# An antibody against a DUF7683 domain

This site poses a mixed chemical problem. Aromatic and aliphatic side chains lie exposed on the target's strands, beside a loop rich in glutamate. A binder has to cover the oily surface while leaving the nearby charges with water or suitable partners.

The target is a DUF7683 domain-containing protein from Bacteroidota, and this sequence may be just one domain of it: MKRYTIENLLRVDKCILEFAKESEEFIREFRINEISLETLKTIFVSEPNDDELYLSYGINELQAETINKNLNTQIEFDFGKFEYYFQQYGEYKEIEKASL

The starting binder is an antibody Fv: VH: QVQLQQSGPDVVRPGVSVKISCKGSGYTFGLVYVHWVKQSHAKSLEWIGVIDPQFLDTKYNQKFKGKAAITVDKSSSTAYLELARLTSEDSAIYYCASKFKALTRAYWGQGTSVTVSS VL: DIVLTQSPATLSVTPGDSVSLSCRASQTIGNNLHWYQQKSHESPRLLIKYASKLMSGIPSRFSGSGSGTDFTLSINSVETEDFGMYFCQQEDDLPLTFGAGTKLELK

In silico complex, binder last:
Amino acid sequence: MKRYTIENLLRVDKCILEFAKESEEFIREFRINEISLETLKTIFVSEPNDDELYLSYGINELQAETINKNLNTQIEFDFGKFEYYFQQYGEYKEIEKASL
Amino acid sequence: QVQLQQSGPDVVRPGVSVKISCKGSGYTFGLVYVHWVKQSHAKSLEWIGVIDPQFLDTKYNQKFKGKAAITVDKSSSTAYLELARLTSEDSAIYYCASKFKALTRAYWGQGTSVTVSS
Amino acid sequence: DIVLTQSPATLSVTPGDSVSLSCRASQTIGNNLHWYQQKSHESPRLLIKYASKLMSGIPSRFSGSGSGTDFTLSINSVETEDFGMYFCQQEDDLPLTFGAGTKLELK
């Protein structure tokens, strides 16, 4: 099994995921990389042992307003129809033994 | 649209290995857990295990340790299930299912039939 | 492992009948019980999450109840599209486990 480690990490993307409220159908992803992780730590209360916010965090209306104040392009939240989650994910370089 | 496409059916002899693929599209692959489920005789469903493609963290049903190996290729958004040393008891339909981490809904592949003929 | 026991194994009914499918857990699982429908040659489809929460797009004739160890899936006025297999699945502890299923079929 290939290992994805911090040494192989190219970048971390921060996003908001939009789901249909009752069906849980995935609708779209909004990238929020312009908001620093430090700012996001003031918005979300971390779960135990998740100081870097690597788990998925539900977004309420107040948190959504605060997020929008930190964005150049506003996200049109519709809590009547959708649920929203903050999540991070990493992009990694391949660690394969090339024939070189 | 979230879609999971599995590799085609396999008919194999006892004692060999098989590797089933499950390609995801319509979402970012690192955002979900990928589960594998075995269905024997169209009724019996057994959970094989799960992988988190973000951290390559795997958990297996103890029944399938030594039988099954779950891996991923993030660059192709594909999860794999490898089954070793096949016997007739391994003949089944195998499903992949992707599930966003905070939610209950799973997106299922179409299933892959494995037939072990003696 | 948490064993889920479904009964009956088969229900033979006429469209319009109302039915109940039982799922019993070998230990308390709170409401961590989900119901799936599987029609011939199809992947499982989530009907009800957390014992009683109906998924959007699932007809209102479906409902779920129960907690702890005893769970019920009810179908009011069965329609021909409802025939197939019904599985319960628990998410309280690993390994995740399924019941053996109830087949709903035309009488």

All structures here are models, and every verdict on binding is a prediction drawn from the modelled interface, not a measurement. Numbering runs sequentially along each chain. Binder residues are marked VH or VL, and unmarked residues belong to the target. Each variant is built on, and compared with, the best design so far, called the incumbent.

## CDR-H2 and CDR-H1

Changing L to M at position 56 of VH is predicted to leave binding about the same. The leucine lies against R3 and Y4 near the target's N-terminus, whereas methionine touches only Y4. The contact with R3 seems to count for little, and the starting design remains the incumbent.

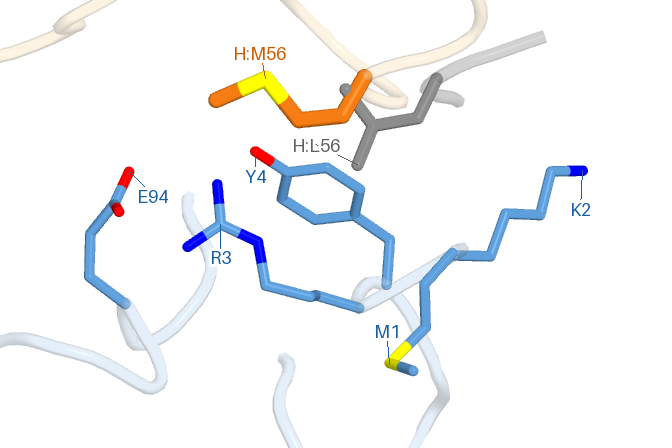
VH L to M at position 56 near target R3 and Y4, with the old side chain gray, the new one orange and target residues blue. In every panel, a dashed line is a polar contact in that particular model; only those that persist from model to model count as bonds in the text.

L to F at position 31 of VH also makes little predicted difference. The leucine contacts L17 and Q87 and forms a backbone hydrogen bond to Q87. Phenylalanine extends to C15, Q88 and Y89 but loses that bond, so gain and loss may cancel. Leucine stays.

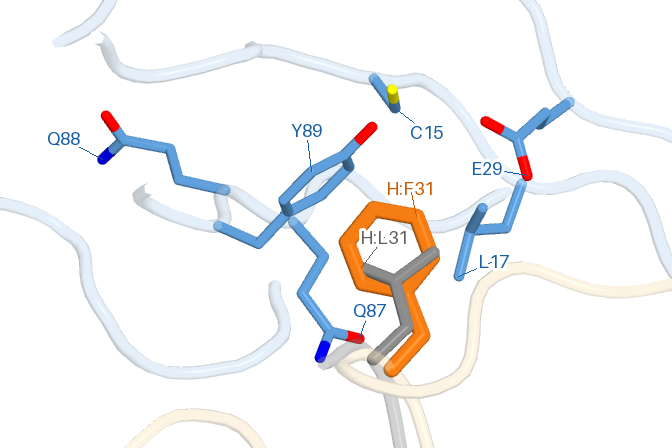
VH L to F at position 31, with target C15, L17, Q87, Q88 and Y89.

## The aromatic patch and its surroundings

In CDR-H3, F to R at position 100 of VH is predicted to diminish binding sharply. The original ring rests against F19 and F26, and with arginine the model finds no reliable binding arrangement. A charged group is probably a poor partner for two nonpolar rings. The substitution is rejected.

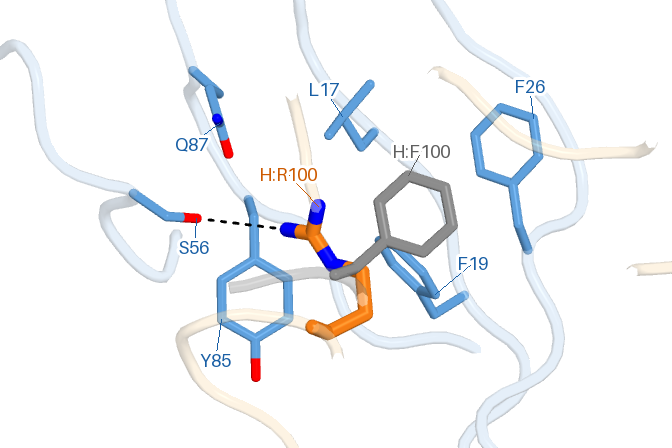
VH F to R at position 100, with target L17, F19, F26 and Y85.

With Y to H at position 27 of VH, predicted binding holds roughly steady. Both rings touch F26, which suggests that this CDR-H1 contact tolerates a smaller, more polar ring. The incumbent keeps its tyrosine.

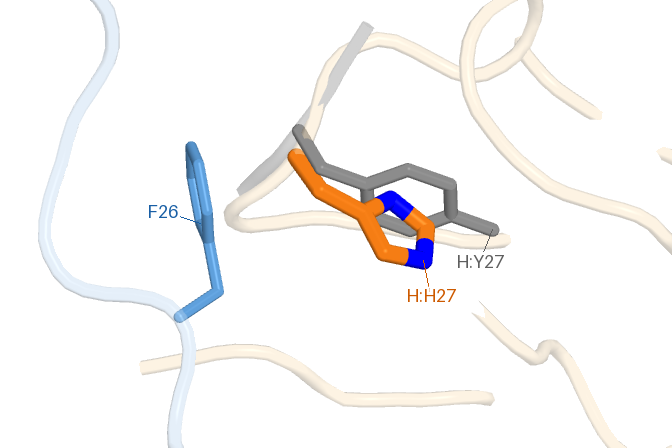
VH Y to H at position 27, beside target F26.

The variant with F to G at position 100 of VH is predicted to diminish binding greatly and is discarded. It cannot be placed on the target with confidence. Glycine introduces no charge, so simply losing the ring that covers F19 and F26 appears costly, although added loop flexibility may contribute.

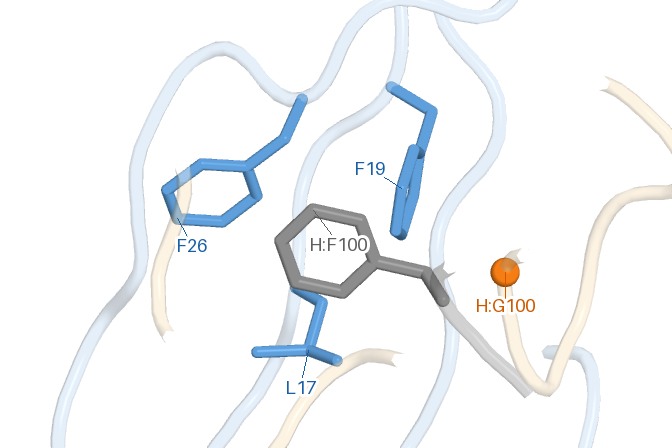
VH F to G at position 100, near target L17, F19 and F26.

Two VH substitutions together, L to Q at position 31 and F to H at position 100, are predicted to diminish binding severely. Polar side chains replace the nonpolar ones that meet L17, F19 and F26, and the modelled complex becomes uncertain. The other results at VH position 100 cast suspicion on histidine, but this pair cannot separate the two effects. Neither is kept.

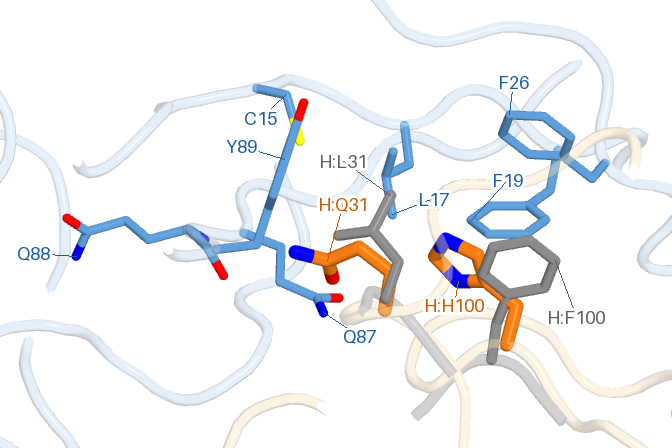
VH L to Q at position 31 and F to H at position 100, laid onto the earlier design's pose, with target L17, F19, F26 and Q87.

In CDR-H2, Q to I at position 54 of VH leaves predicted binding essentially unchanged. Glutamine touches Y89, while isoleucine adds Y54, Q88 and a backbone hydrogen bond to Y92. Elsewhere, VH L56 reaches Y92, VH V72 meets Y4, and VH K101 hydrogen-bonds to the Y54 backbone. More contacts need not mean a better interface, and the incumbent stands.

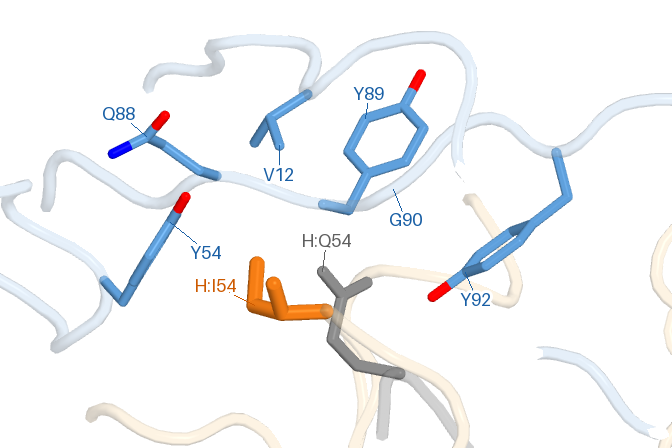
VH Q to I at position 54, among target Y54, Q88, Y89 and Y92.

Substituting F to P at position 100 of VH is predicted to diminish binding by a wide margin, and no dependable pose emerges. Proline is probably too short to cover F19 and F26, and it also constrains the loop backbone. Phenylalanine is retained.

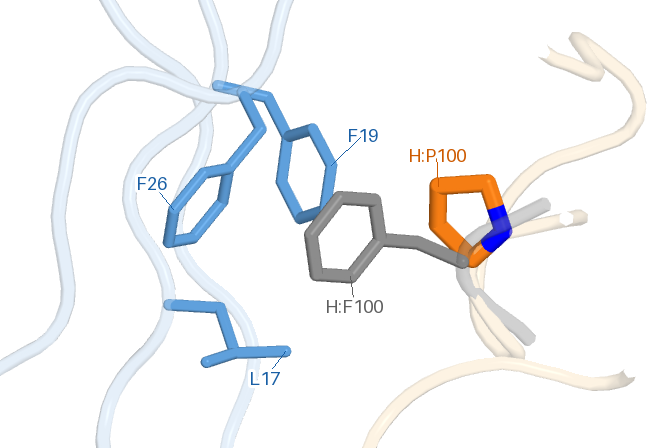
VH F to P at position 100, with target L17, F19 and F26.

## CDR-H3, the acidic loop and neighbouring contacts

L to M at position 103 of VH is predicted to boost binding substantially, and this variant becomes the incumbent. Both side chains contact F19, E24 and Y85, so the list of partners does not explain the gain. One possibility is that flexible, unbranched methionine fits better between the two rings. In this new model, VH F100 also reaches L17.

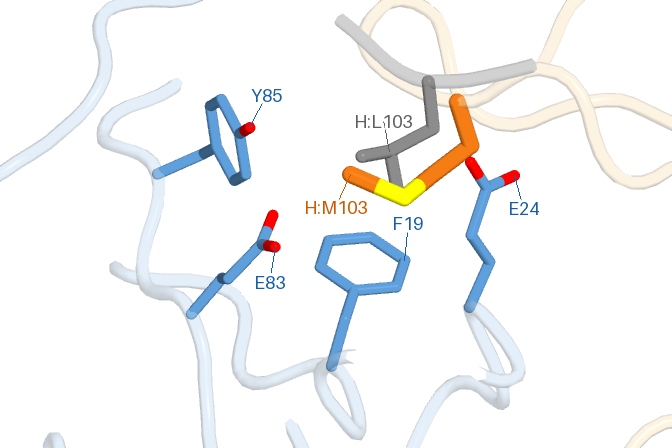
VH L to M at position 103, with target F19, E24, E83 and Y85.

On that background, F to L at position 100 of VH is predicted to diminish binding steeply and is dropped. Phenylalanine spans L17, F19 and F26, whereas the leucine variant has no convincing docked structure. Hydrophobicity alone seems insufficient, which points to the size or flat face of the ring.

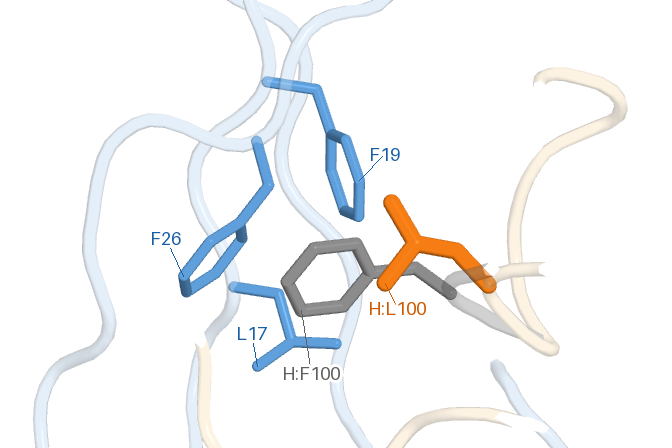
VH F to L at position 100, beside target L17, F19 and F26.

Pairing R to Y at position 105 of VH with S to K at position 56 of VL is predicted to diminish binding markedly. The arginine forms a salt bridge with E25, hydrogen-bonds to the S23 backbone and contacts E24. Tyrosine keeps only the E24 interactions, including a backbone hydrogen bond. The VL lysine preserves serine's contacts with E22 and S23 and adds a salt bridge to E22. Losing E25 is a plausible cause, though neither substitution is isolated here. Both are set aside.

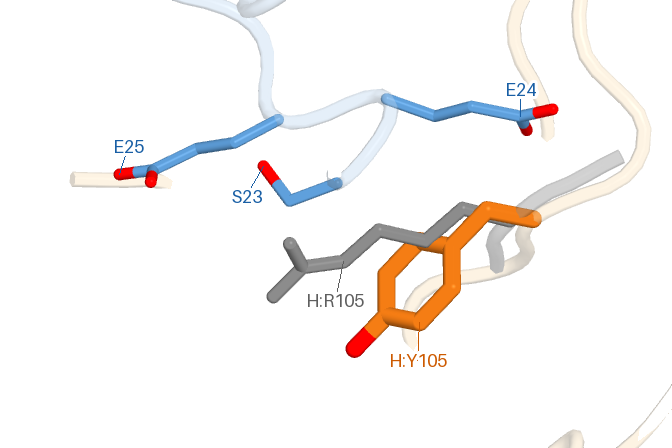
VH R to Y at position 105, along target S23, E24 and E25.

Combining T to L at position 28 and F to Y at position 55, both in VH, is predicted to diminish binding and is rejected. Leucine still touches Y89 and lies against E29, but cannot make threonine's hydrogen bond to that carboxylate. The phenylalanine contacts Y54 and Y92, while its replacement only grazes Y4 and Y54. VH F100 also loses L17, although VL K49 gains contact with E24. Either substitution could be responsible.

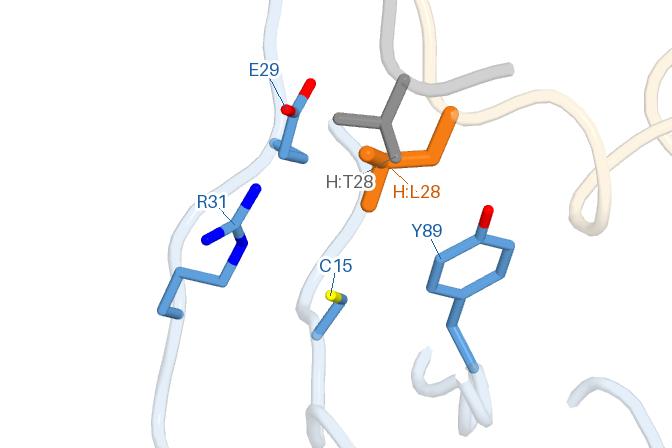
VH T to L at position 28, near target E29 and Y89.

A large drop in predicted binding follows F to I at position 100 of VH. The ring's contacts with L17, F19 and F26 give way to an unresolved binding mode. Like leucine, isoleucine presumably cannot reproduce a broad aromatic surface, so the incumbent is unchanged.

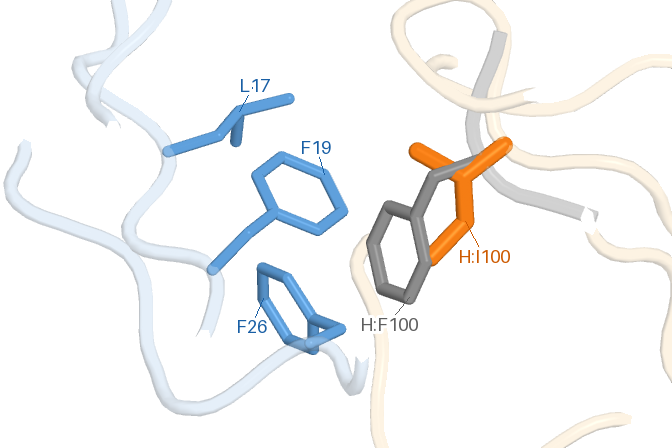
VH F to I at position 100, with target L17, F19 and F26.

R to D at position 105 of VH is predicted to diminish binding heavily. The pose shifts, and of arginine's interactions with S23, E24 and E25, only the backbone hydrogen bond to E24 survives. Aspartate removes the salt bridge and probably repels the glutamates, so it is not adopted.

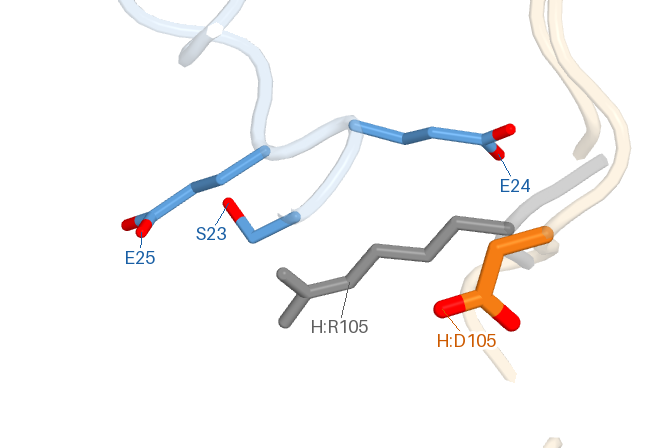
VH R to D at position 105, by target S23, E24 and E25.

## CDR-H2 and the CDR3 loops

For L to I at position 56 of VH, the prediction is no appreciable change. Both isomers touch Y4, and VL K49 picks up a contact with E24. As with methionine, the exact shape of this nonpolar side chain seems unimportant. Leucine remains.

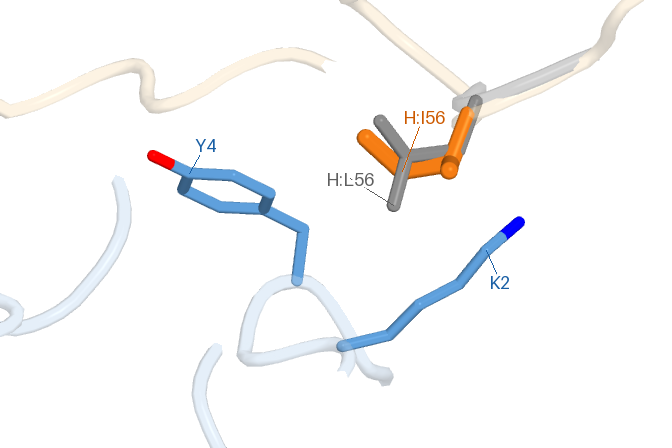
VH L to I at position 56 near target K2 and Y4, with the old binder laid onto the new pose.

Together, Q to F at position 54 and R to K at position 105 of VH are predicted to boost binding, giving a new incumbent. Phenylalanine gives up glutamine's hydrogen bond to the Q88 backbone, but contacts V12, Y54, Q88 and Y89 and forms a backbone hydrogen bond to Y92. Lysine loses the bond to S23 yet keeps the E24 interactions and the E25 salt bridge. The ring may fill this largely nonpolar corner better than isoleucine does, but the gain belongs to the pair.

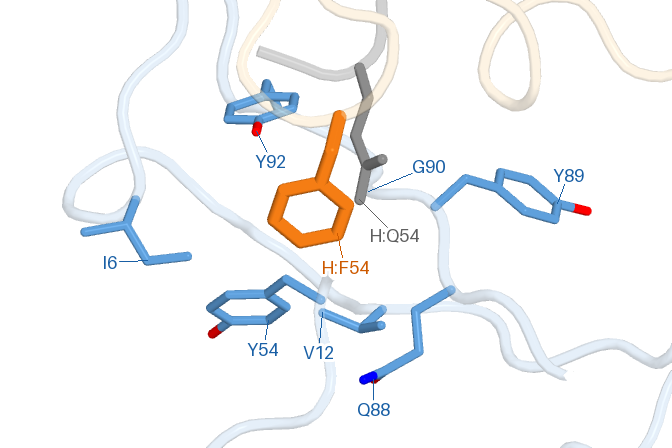
VH Q to F at position 54, among target V12, Y54, Q88, Y89 and Y92.

K to L at position 101 of VH has a roughly neutral predicted effect. Lysine hydrogen-bonds to the Y54 backbone and touches Q87. Leucine keeps Q87 and exchanges the bond for contacts with L55 and S56, apparently an even trade. Lysine is kept.

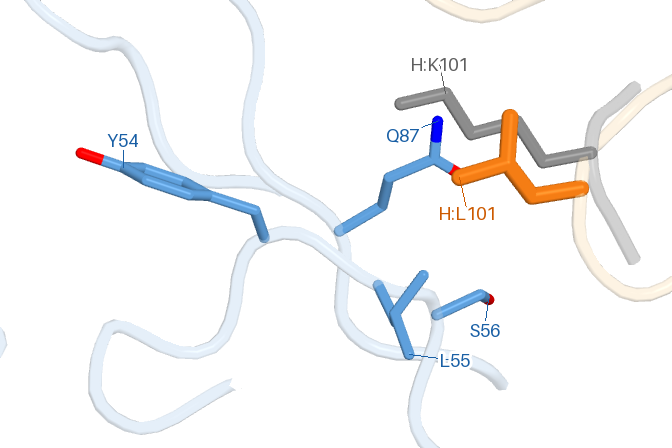
VH K to L at position 101, with target Y54, L55, S56 and Q87.

In CDR-L3, P to I at position 95 of VL is predicted to boost binding and is carried forward. Neither residue makes a lasting contact with the target, so the contacts offer no explanation. An indirect effect on loop shape or VH–VL pairing is possible.

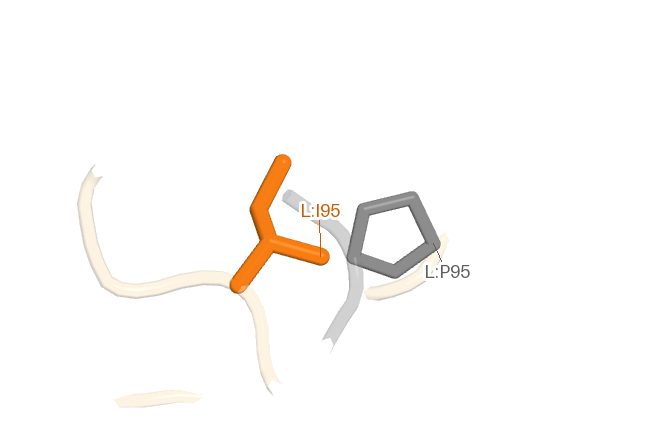
VL P to I at position 95, with the old binder laid onto the new pose and no target residue close enough to draw.

## What this target wants

The best design carries VH F54, M103 and K105 and VL I95. Its modelled interface is confident, and it is predicted to bind far better than the start.

Its sequence is: VH: QVQLQQSGPDVVRPGVSVKISCKGSGYTFGLVYVHWVKQSHAKSLEWIGVIDPFFLDTKYNQKFKGKAAITVDKSSSTAYLELARLTSEDSAIYYCASKFKAMTKAYWGQGTSVTVSS VL: DIVLTQSPATLSVTPGDSVSLSCRASQTIGNNLHWYQQKSHESPRLLIKYASKLMSGIPSRFSGSGSGTDFTLSINSVETEDFGMYFCQQEDDLILTFGAGTKLELK

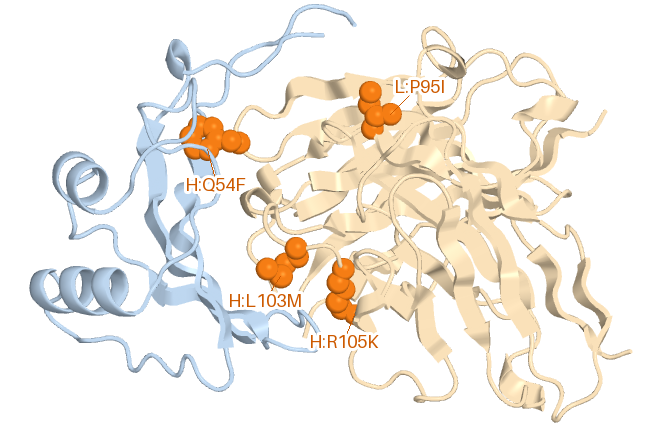
The final complex, with the target pale blue, the binder pale orange and side chains that differ from the start as orange spheres.

The predictions favor a nonpolar centre flanked by matched charges. Above all, they favor phenylalanine at VH position 100, against L17, F19 and F26, where every replacement tried fares much worse. Methionine is preferred to leucine at VH position 103, beside F19 and Y85. At the acidic loop they favor arginine or lysine at VH position 105, paired with E25, while VL K49 meets E24.

Phenylalanine at VH position 54 is supported only in combination with VH K105, and the advantage of VL I95 is unexplained. VH T28 and F55 are worth retaining, since changing both lowers predicted binding. VH positions 27, 31, 56 and 101 tolerate the single substitutions tried. The main things to avoid are losing the central phenyl ring, giving up the salt bridge to E25, and placing negative charge against the glutamate loop.